# What does the L,D-TPase catalytic domain ask of a binder?

The target is the L,D-TPase catalytic domain-containing protein from Bacillota.

Target sequence: MPSYNIRVSIERLRLDLLDGNEVVRSYPVALGKLATSTPQGNFTIISKVPYPNSYPGGPLSVFGTYWLGLSKPHYGIHGTNNPSSIGHYVSHGCIRMYNEDVNALAKIVPIGTPVRIRQK

Starting binder: MKFVEEGKRLIELYERIIRSYGKGDKEEVKKLVNDAKSLIRSLIRRSKSKEERKILRKMIEMLDIYLVEAEDDIDFREEQRRKQ

Folding the sequences together gives this model.
Amino acid sequence: MPSYNIRVSIERLRLDLLDGNEVVRSYPVALGKLATSTPQGNFTIISKVPYPNSYPGGPLSVFGTYWLGLSKPHYGIHGTNNPSSIGHYVSHGCIRMYNEDVNALAKIVPIGTPVRIRQK
Amino acid sequence: MKFVEEGKRLIELYERIIRSYGKGDKEEVKKLVNDAKSLIRSLIRRSKSKEERKILRKMIEMLDIYLVEAEDDIDFREEQRRKQ
């Protein structure tokens, strides 16, 4: 059985999907601006919400096609309508992914998956 | 569920929020988000269901997140356009 966990590196602007200690996928992300930085710590995925369920969502929305809520209130991993923002520190602290990447990640990881956000 | 007219209005507000975000109109996005939140707060006050109120409060949280992310994304698009 896979032991999926997620690691986000702020300085590398990457989200890695791990099985145990082995990186099995790696995705570029956008993260928070300095003034509204993405919080460091240990969190979990607590919700998985595809468009169109109950949010201003979808390919034309700032949230893109999928929202993965984190155990830290007000933060999530989500898609984007602006793929040129990926690889930059531009958000209010949420983790942005290409829509195809967040859709792929959401197919793999269950609710409860650990998410570790660190500088390195 | 029992708030059919308010539900229809909320859907219309969501569609306008998305269109205003697409146009880069931060002022209108903020106004429409506040309108949607006001509608949801009125539903919370009228709700007798603890579970219904929990869902409604979550919708307000998501609108708050949407606004700040939309503002940041609009700013980034404007910055990228100026670099061309």
């Amino acid at each position: 059985m896979p032991s999926y966990n997620i690691r986000v590196s702020i300085e590398r602007l990457r989200l890695d999907l791990l099985d145990g200690n082995e990186v099995v996928r790696s995705y570029p992300v956008a993260l928070g601006k300095l003034a509204t930085s993405t919080p460091q710590g240990n969190f979990t995925i607590i919700s998985k919400v595809p468009y169109p369920n109950s949010y201003p969502g979808g390919p034309l929305s700032v949230f893109g096609t999928y929202w993965l809520g984190l155990s830290k209130p007000h933060y999530g991993i989500h898609g984007t309508n602006n793929p040129s923002s990926i690889g930059h520190y531009v958000s209010h602290g949420c983790i942005r992914m290409y829509n195809e990447d967040v859709n792929a990640l959401a197919k793999i990881v269950p609710i409860g998956t650990p998410v570790r956000i660190r500088q390195k | 569920m029992k708030f059919v007219e308010e539900g229809k209005r909320l859907i219309e507000l969501y569609e306008r929020i998305i269109r205003s975000y697409g146009k880069g109109d931060k002022e209108e996005v903020k106004k429409l988000v506040n309108d949607a939140k006001s509608l949801i707060r009125s539903l919370i006050r009228r709700s007798k269901s603890k579970e219904e109120r929990k869902i409604l409060r979550k919708m307000i949280e998501m609108l708050d997140i949407y606004l700040v992310e939309a503002e940041d994304d609009i700013d980034f698009r404007e910055e990228q356009r100026r670099k061309q």

Every structure and every effect on binding described here is computed; none has been measured.

## 1. Positions 68 and 76

What happens with histidine in place of Val68 and asparagine in place of Phe76, both on the binder's helix 3?

Predicted affinity decreases, and the starting design remains the incumbent. Binder Phe76 lies against target Ser84, Ser85, His88 and Val90, while Asn76 keeps only Val90. His68 still touches target His92, as Val68 does. The smaller, polar Asn76 probably fills this patch less well, though the two swaps were made together.

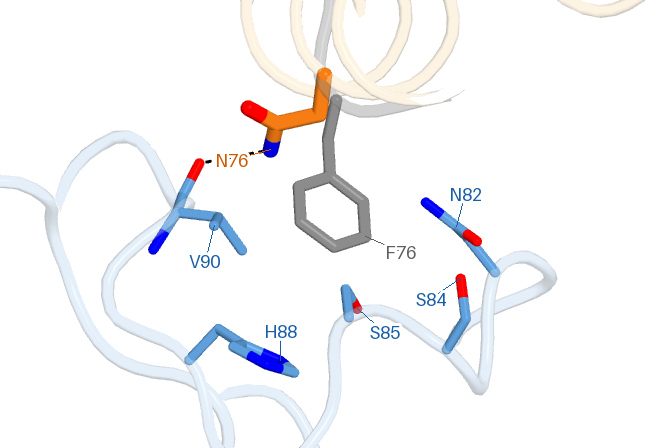
Asparagine in place of binder Phe76, near target Ser84, Ser85, His88 and Val90; the old side chain is gray, the new one orange and the target's residues blue. These views use one predicted model apiece and draw its polar contacts as dashes; the text goes by what most predictions agree on, which may be fewer bonds.

## 2. Positions 18 and 66

Can the binder carry arginine in place of Ile18 on helix 1 and aspartate in place of Tyr66 on helix 3?

Predicted affinity falls sharply, so the incumbent stands. Ile18 rests on target Pro56 and Leu60, and Tyr66 on target Pro56, Val62 and Phe63. With the swaps, the model finds no dependable placement for the binder, so there are no new contacts to read. A likely reason is that both swaps bring charge to a largely apolar surface.

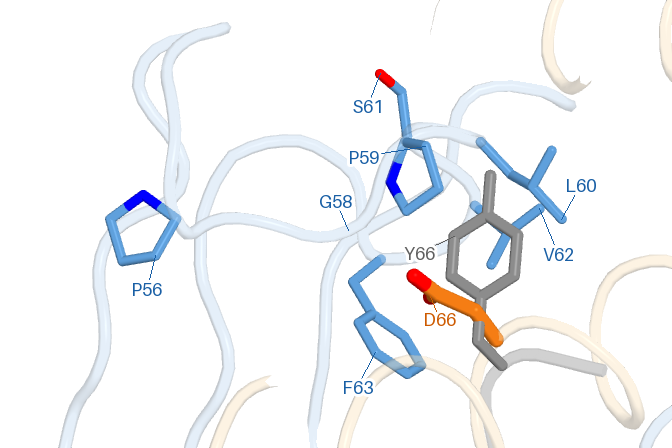
Aspartate in place of binder Tyr66, shown with target Pro56, Val62 and Phe63.

## 3. Positions 14, 69, 72 and 77

What if phenylalanine replaces Tyr14 on helix 1, while on helix 3 glutamine replaces both Glu69 and Asp72, and tyrosine replaces Arg77?

There is a large drop in predicted affinity, and the incumbent is kept. Before the swaps, binder Glu69 forms a salt bridge with target Arg96, and Asp72 forms one with target Lys33. Both side chains also hydrogen-bond to the backbone of target His92. Tyr14 touches target Pro56, and Arg77 touches target Asn82. The variant has no trustworthy predicted pose. Glutamine is neutral and cannot form either salt bridge, which may matter most, but four swaps at once leave the blame unassigned.

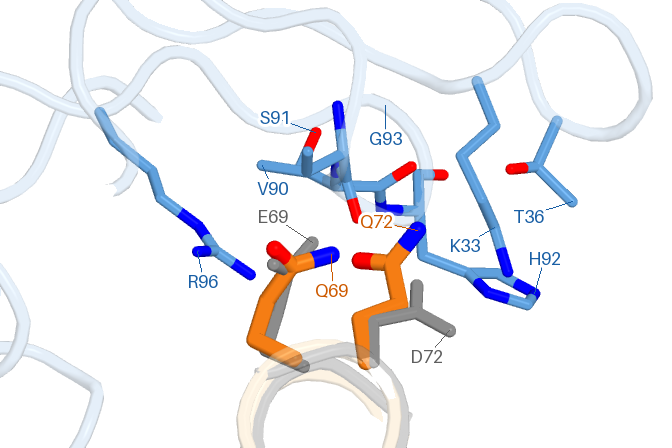
Glutamine in place of binder Glu69 and Asp72, with the variant laid onto the earlier design's pose near target Lys33, His92 and Arg96.

## 4. Positions 63 and 76

Does glutamine work on helix 3 in place of both Leu63 and Phe76?

Here too predicted affinity decreases by a wide margin, leaving the incumbent in place. Leu63 meets target Pro56, and Phe76 covers target Ser84, Ser85, His88 and Val90. No reliable arrangement emerges for the variant. Replacing two apolar side chains with polar ones plausibly weakens the apolar contact, but the pair cannot be separated.

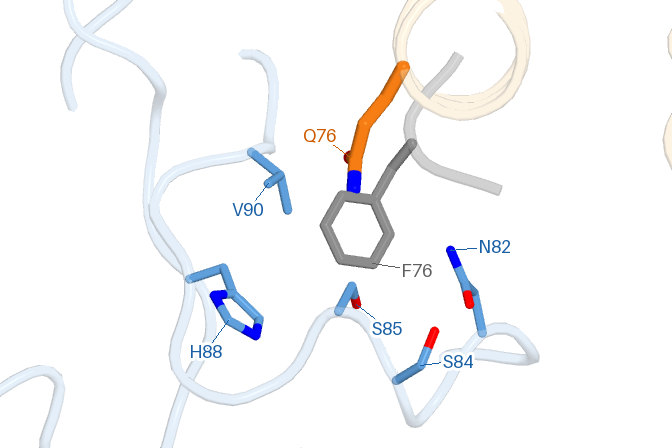
Glutamine in place of binder Phe76, alongside target Ser84, Ser85, His88 and Val90.

## 5. Positions 70 and 72

How does the interface respond to serine in place of Ala70 and leucine in place of Asp72, both on helix 3?

Predicted affinity falls, and the incumbent does not change. Leu72 lies against target Ser91 and His92, but the salt bridge from Asp72 to target Lys33 and its hydrogen bonds to His92 are gone. Ser70 makes firmer contact with target Val62 than Ala70 does. The lost charge at position 72 is the likelier cause, since an apolar leucine cannot pair with a lysine.

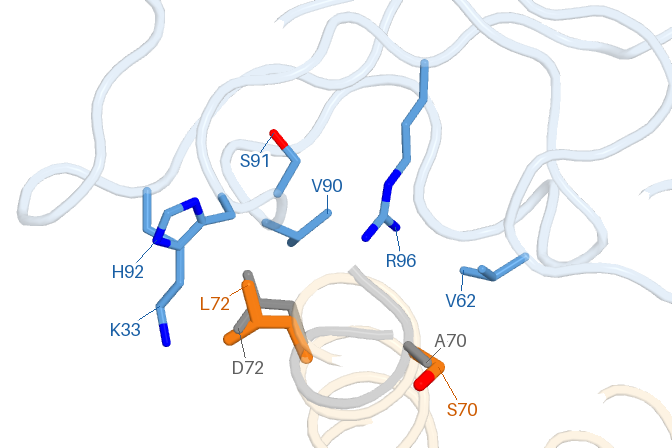
Leucine in place of binder Asp72 and serine in place of Ala70, near target Lys33, Val62, Ser91 and His92.

## 6. Positions 11 and 68

What do arginine in place of Ile11 on helix 1 and aspartate in place of Val68 on helix 3 do?

Predicted affinity rises, and this variant becomes the incumbent, carrying Arg11 and Asp68. The contacts say little about why. Position 11 has no steady contact with the target before or after, and position 68 touches target His92 in both cases. An acidic side chain may suit a neighboring histidine, but that is only a guess, and the two swaps are not separated.

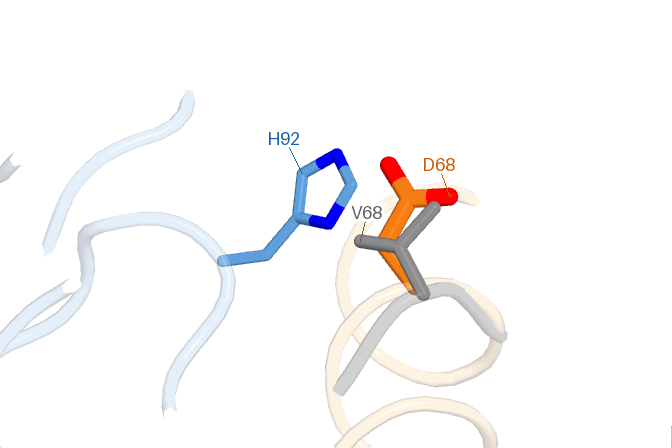
Aspartate in place of binder Val68, beside target His92.

## 7. Positions 18, 69, 70 and 72

Can the new incumbent take tryptophan in place of Ile18 on helix 1, plus histidine in place of Glu69, leucine in place of Ala70 and asparagine in place of Asp72 on helix 3?

No: predicted affinity drops heavily, and the incumbent holds. In it, binder Glu69 pairs with target Arg96 and Asp72 with target Lys33, and both side chains hydrogen-bond to the backbone of His92. Ile18 lies on target Pro56, Leu60 and Ser61, and Ala70 touches target Val62. The variant yields no pose worth trusting. Losing two acidic side chains opposite two basic target residues is a reasonable explanation, though the larger Trp18 and Leu70 may contribute.

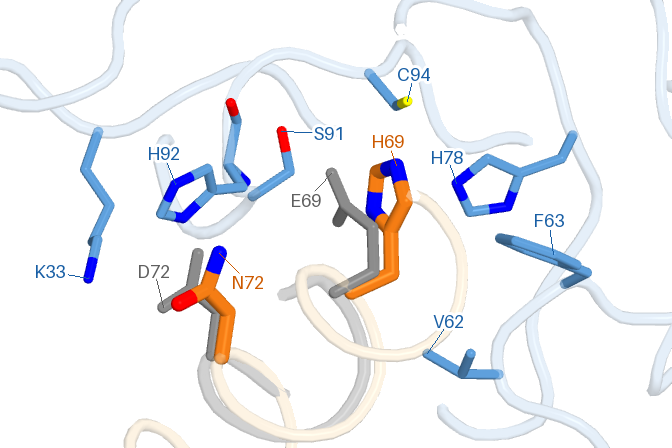
Histidine in place of binder Glu69 and asparagine in place of Asp72, laid onto the earlier design's pose near target Lys33, His92 and Cys94.

## 8. Positions 11, 28, 40 and 68

What if isoleucine replaces Arg11 on helix 1, arginine replaces Glu28 and valine replaces Ile40 on helix 2, and valine replaces Asp68 on helix 3?

Predicted affinity is essentially unchanged, and the incumbent stays. Positions 11, 28 and 40 have no steady target contact in either version, while Val68 touches target His92 just as Asp68 does. Two of these swaps restore the starting residues at 11 and 68, so the benefit of Arg11 and Asp68 looks less certain, although the other two swaps could be masking a loss.

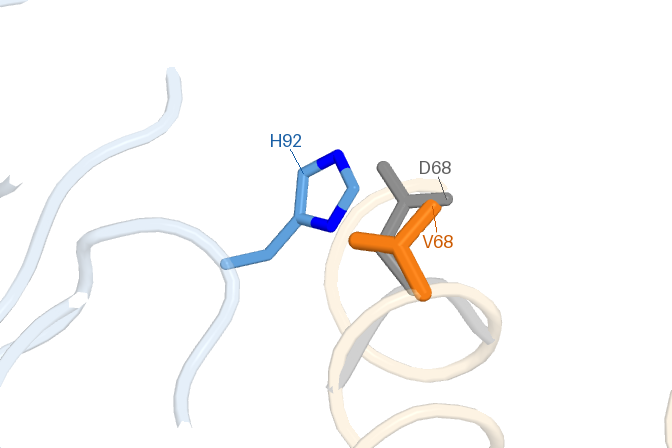
Valine in place of binder Asp68, beside target His92.

## 9. Positions 18 and 66

Do larger or plainer aromatics help, with tryptophan in place of Ile18 on helix 1 and phenylalanine in place of Tyr66 on helix 3?

Predicted affinity decreases, so neither swap is kept. Trp18 holds on to target Pro56 but loses Leu60 and Ser61. Phe66 keeps Tyr66's contacts with target Pro56, Val62 and Phe63 and adds Ser61. Elsewhere, binder Glu69 loses its hydrogen bond to the backbone of target Cys94. The bulk of tryptophan may fit poorly at position 18, but the variant does not isolate it.

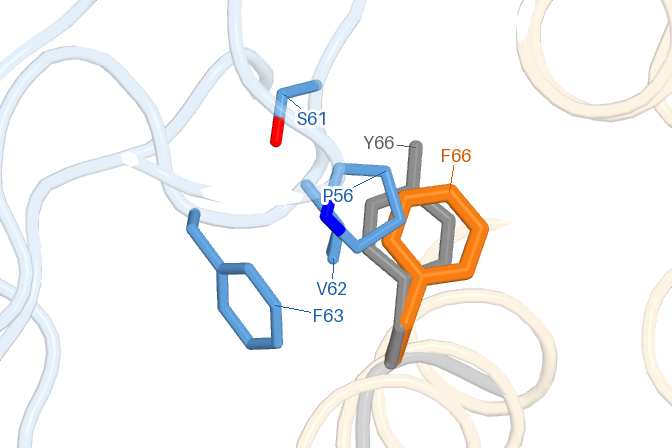
Phenylalanine in place of binder Tyr66, with target Pro56, Ser61, Val62 and Phe63.

## 10. Positions 69 and 72

Is negative charge enough, with aspartate in place of Glu69 and glutamate in place of Asp72 on helix 3?

Apparently not, as predicted affinity falls a long way and the incumbent remains. The longer Glu69 reaches target Arg96 and His92, and the shorter Asp72 reaches target Lys33 and His92. With the lengths exchanged, no firm pose is predicted. Since the charge is the same at both positions, side-chain length probably matters as well.

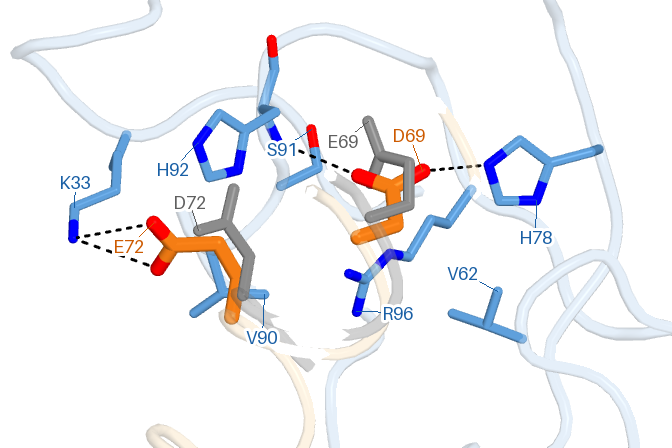
Aspartate in place of binder Glu69 and glutamate in place of Asp72, near target Lys33, His92 and Arg96.

## 11. Positions 55 and 66

What follows from alanine in place of Ile55 and methionine in place of Tyr66, both on helix 3?

Predicted affinity increases, and the variant becomes the incumbent with Ala55 and Met66. Position 55 has no steady target contact. Met66 stays on target Pro56 and Phe63 but gives up Val62, while binder Glu15 and Ile18 now touch target Tyr55. Other contacts with Pro56 disappear, so the list does not clearly explain the gain. It does show that an apolar, non-aromatic side chain is tolerated at position 66.

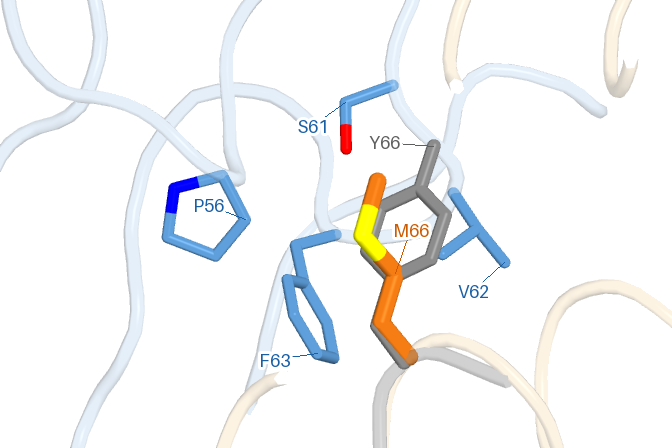
Methionine in place of binder Tyr66, with target Pro56, Val62 and Phe63.

## 12. Positions 40, 59, 61 and 77

How does the incumbent take valine in place of Ile40 on helix 2, with lysine in place of Met59 and methionine in place of both Glu61 and Arg77 on helix 3?

Predicted affinity rises again, and all four swaps are carried forward. Met61 still rests on target His74 but no longer has Glu61's hydrogen bond to that residue's backbone. Met77 touches target Asn82, as Arg77 did. Positions 40 and 59 have no steady target contact. Nothing in these contacts accounts for the improvement, and no single swap can claim it.

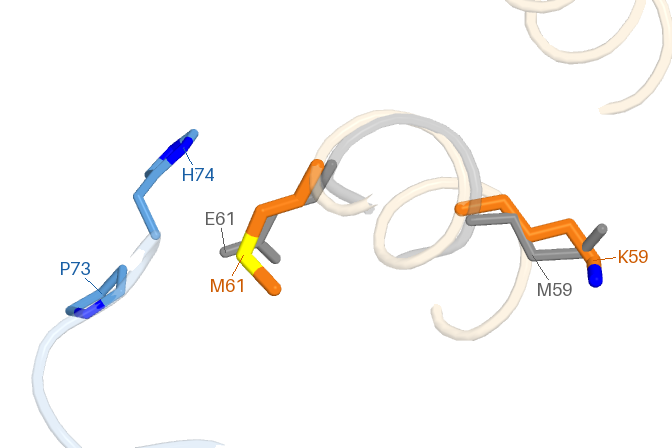
Methionine in place of binder Glu61 and lysine in place of Met59, near target His74.

## 13. Positions 14 and 69

What if basic residues enter, with arginine in place of Tyr14 on helix 1 and lysine in place of Glu69 on helix 3?

Predicted affinity plunges, and the incumbent is untouched. Tyr14 lies on target Tyr55 and Pro56, and Glu69 forms a salt bridge with target Arg96. The variant has no dependable pose. Lysine would put positive charge opposite positive charge at Arg96, a likely source of repulsion, although Arg14 could also be at fault.

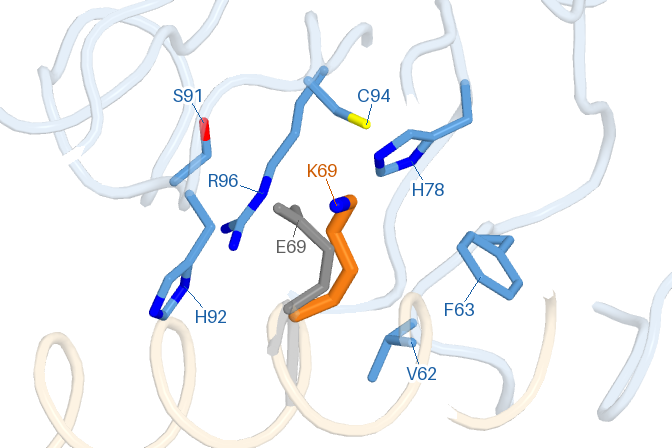
Lysine in place of binder Glu69, near target Val62, His92 and Arg96.

## 14. Positions 34 and 70

Does aspartate in place of Asn34 on helix 2, with asparagine in place of Ala70 on helix 3, change anything?

Predicted affinity shows no real change, and the incumbent is retained. Asn70 settles more fully against target Val62, but binder Tyr21 loses Val62 and Asn81, and Met77 loses Asn82. Position 34 has no steady target contact. The gain and the losses may simply offset each other.

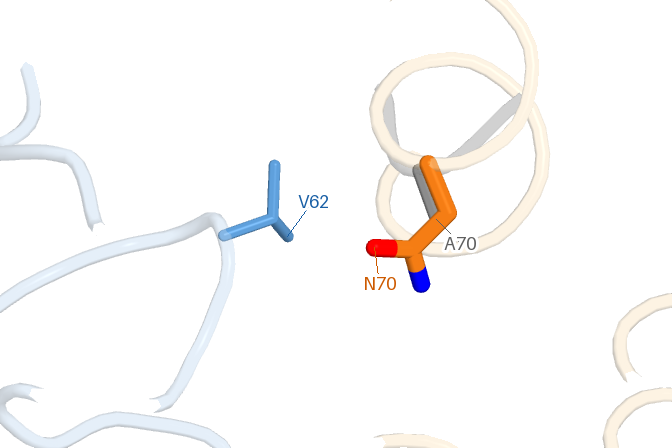
Asparagine in place of binder Ala70, beside target Val62.

## 15. Positions 65 and 77

How much can hang on shape, with leucine in place of Ile65 and phenylalanine in place of Met77 on helix 3?

Predicted affinity falls steeply, and the incumbent stays. Leu65 keeps target Phe63 and Trp67 but exchanges His74 for Cys94, and Phe77 still touches target Asn82. Binder Glu69 also loses its hydrogen bond to the backbone of target His92. These shifts look modest beside so large a drop, so the contacts explain it only in part.

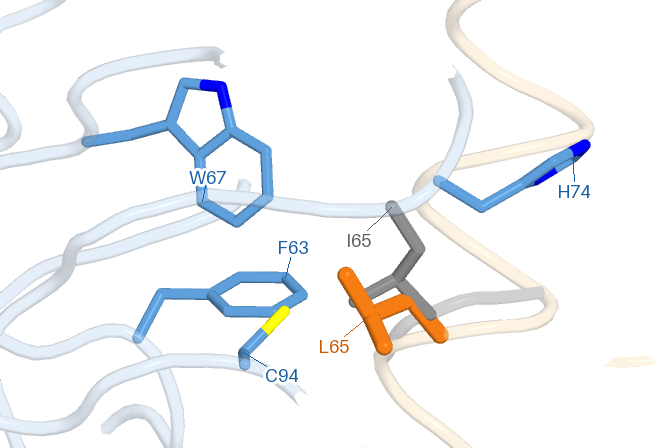
Leucine in place of binder Ile65, with target Phe63, Trp67, His74 and Cys94.

## 16. Positions 21 and 70

Can phenylalanine in place of Tyr21 on helix 1 pair with methionine in place of Ala70 on helix 3?

Predicted affinity decreases, and the incumbent is kept. Phe21 loses target Val62 and has only a faint touch on Asn81, while Met70 takes up contact with Val62. Binder Glu69 again loses its hydrogen bond to the backbone of target His92. The larger Met70 may crowd its neighbors, but the swaps are not isolated.

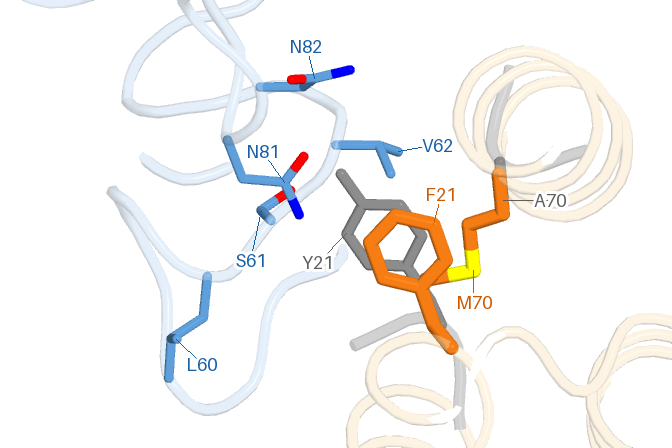
Phenylalanine in place of binder Tyr21 and methionine in place of Ala70, near target Val62 and Asn81.

## Which design comes out best?

The best is the incumbent set by the variant at positions 40, 59, 61 and 77. Its predicted affinity is far above that of the starting design, and its modelled interface is confident. It differs from the start by Arg11, Val40, Ala55, Lys59, Met61, Met66, Asp68 and Met77.

Final binder: MKFVEEGKRLRELYERIIRSYGKGDKEEVKKLVNDAKSLVRSLIRRSKSKEERKALRKKIMMLDIMLDEAEDDIDFMEEQRRKQ

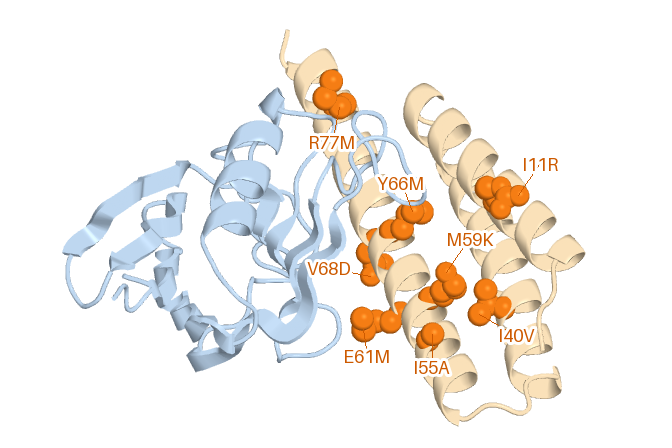
The whole final complex, with the target pale blue, the binder pale orange, and the side chains that differ from the start as orange spheres.

## What does this target want from a binder?

The predictions favor an acidic pair on helix 3: glutamate at position 69, facing target Arg96 and His92, and aspartate at 72, facing target Lys33 and His92. Every replacement tried at either position lowers predicted affinity, including the exchange of one acid for the other, though always alongside other swaps.

Around the pair, they favor apolar contact. Phenylalanine at 76 covers target Ser84, Ser85, His88 and Val90, and both polar replacements came with losses. Isoleucine at 18 does better than arginine or tryptophan, and isoleucine at 65 better than leucine, again only in combinations. At 66, methionine appears in an improved design, whereas aspartate and phenylalanine appear in weaker ones. Tyrosine at 14 and 21 also looks worth keeping.

Position 70 looks best left small, and 68 is permissive, as valine and aspartate both touch target His92. Methionine is accepted at 61 and 77. What the predictions advise against is charge on the apolar patch around target Pro56, and the loss or reversal of the acids facing Lys33 and Arg96.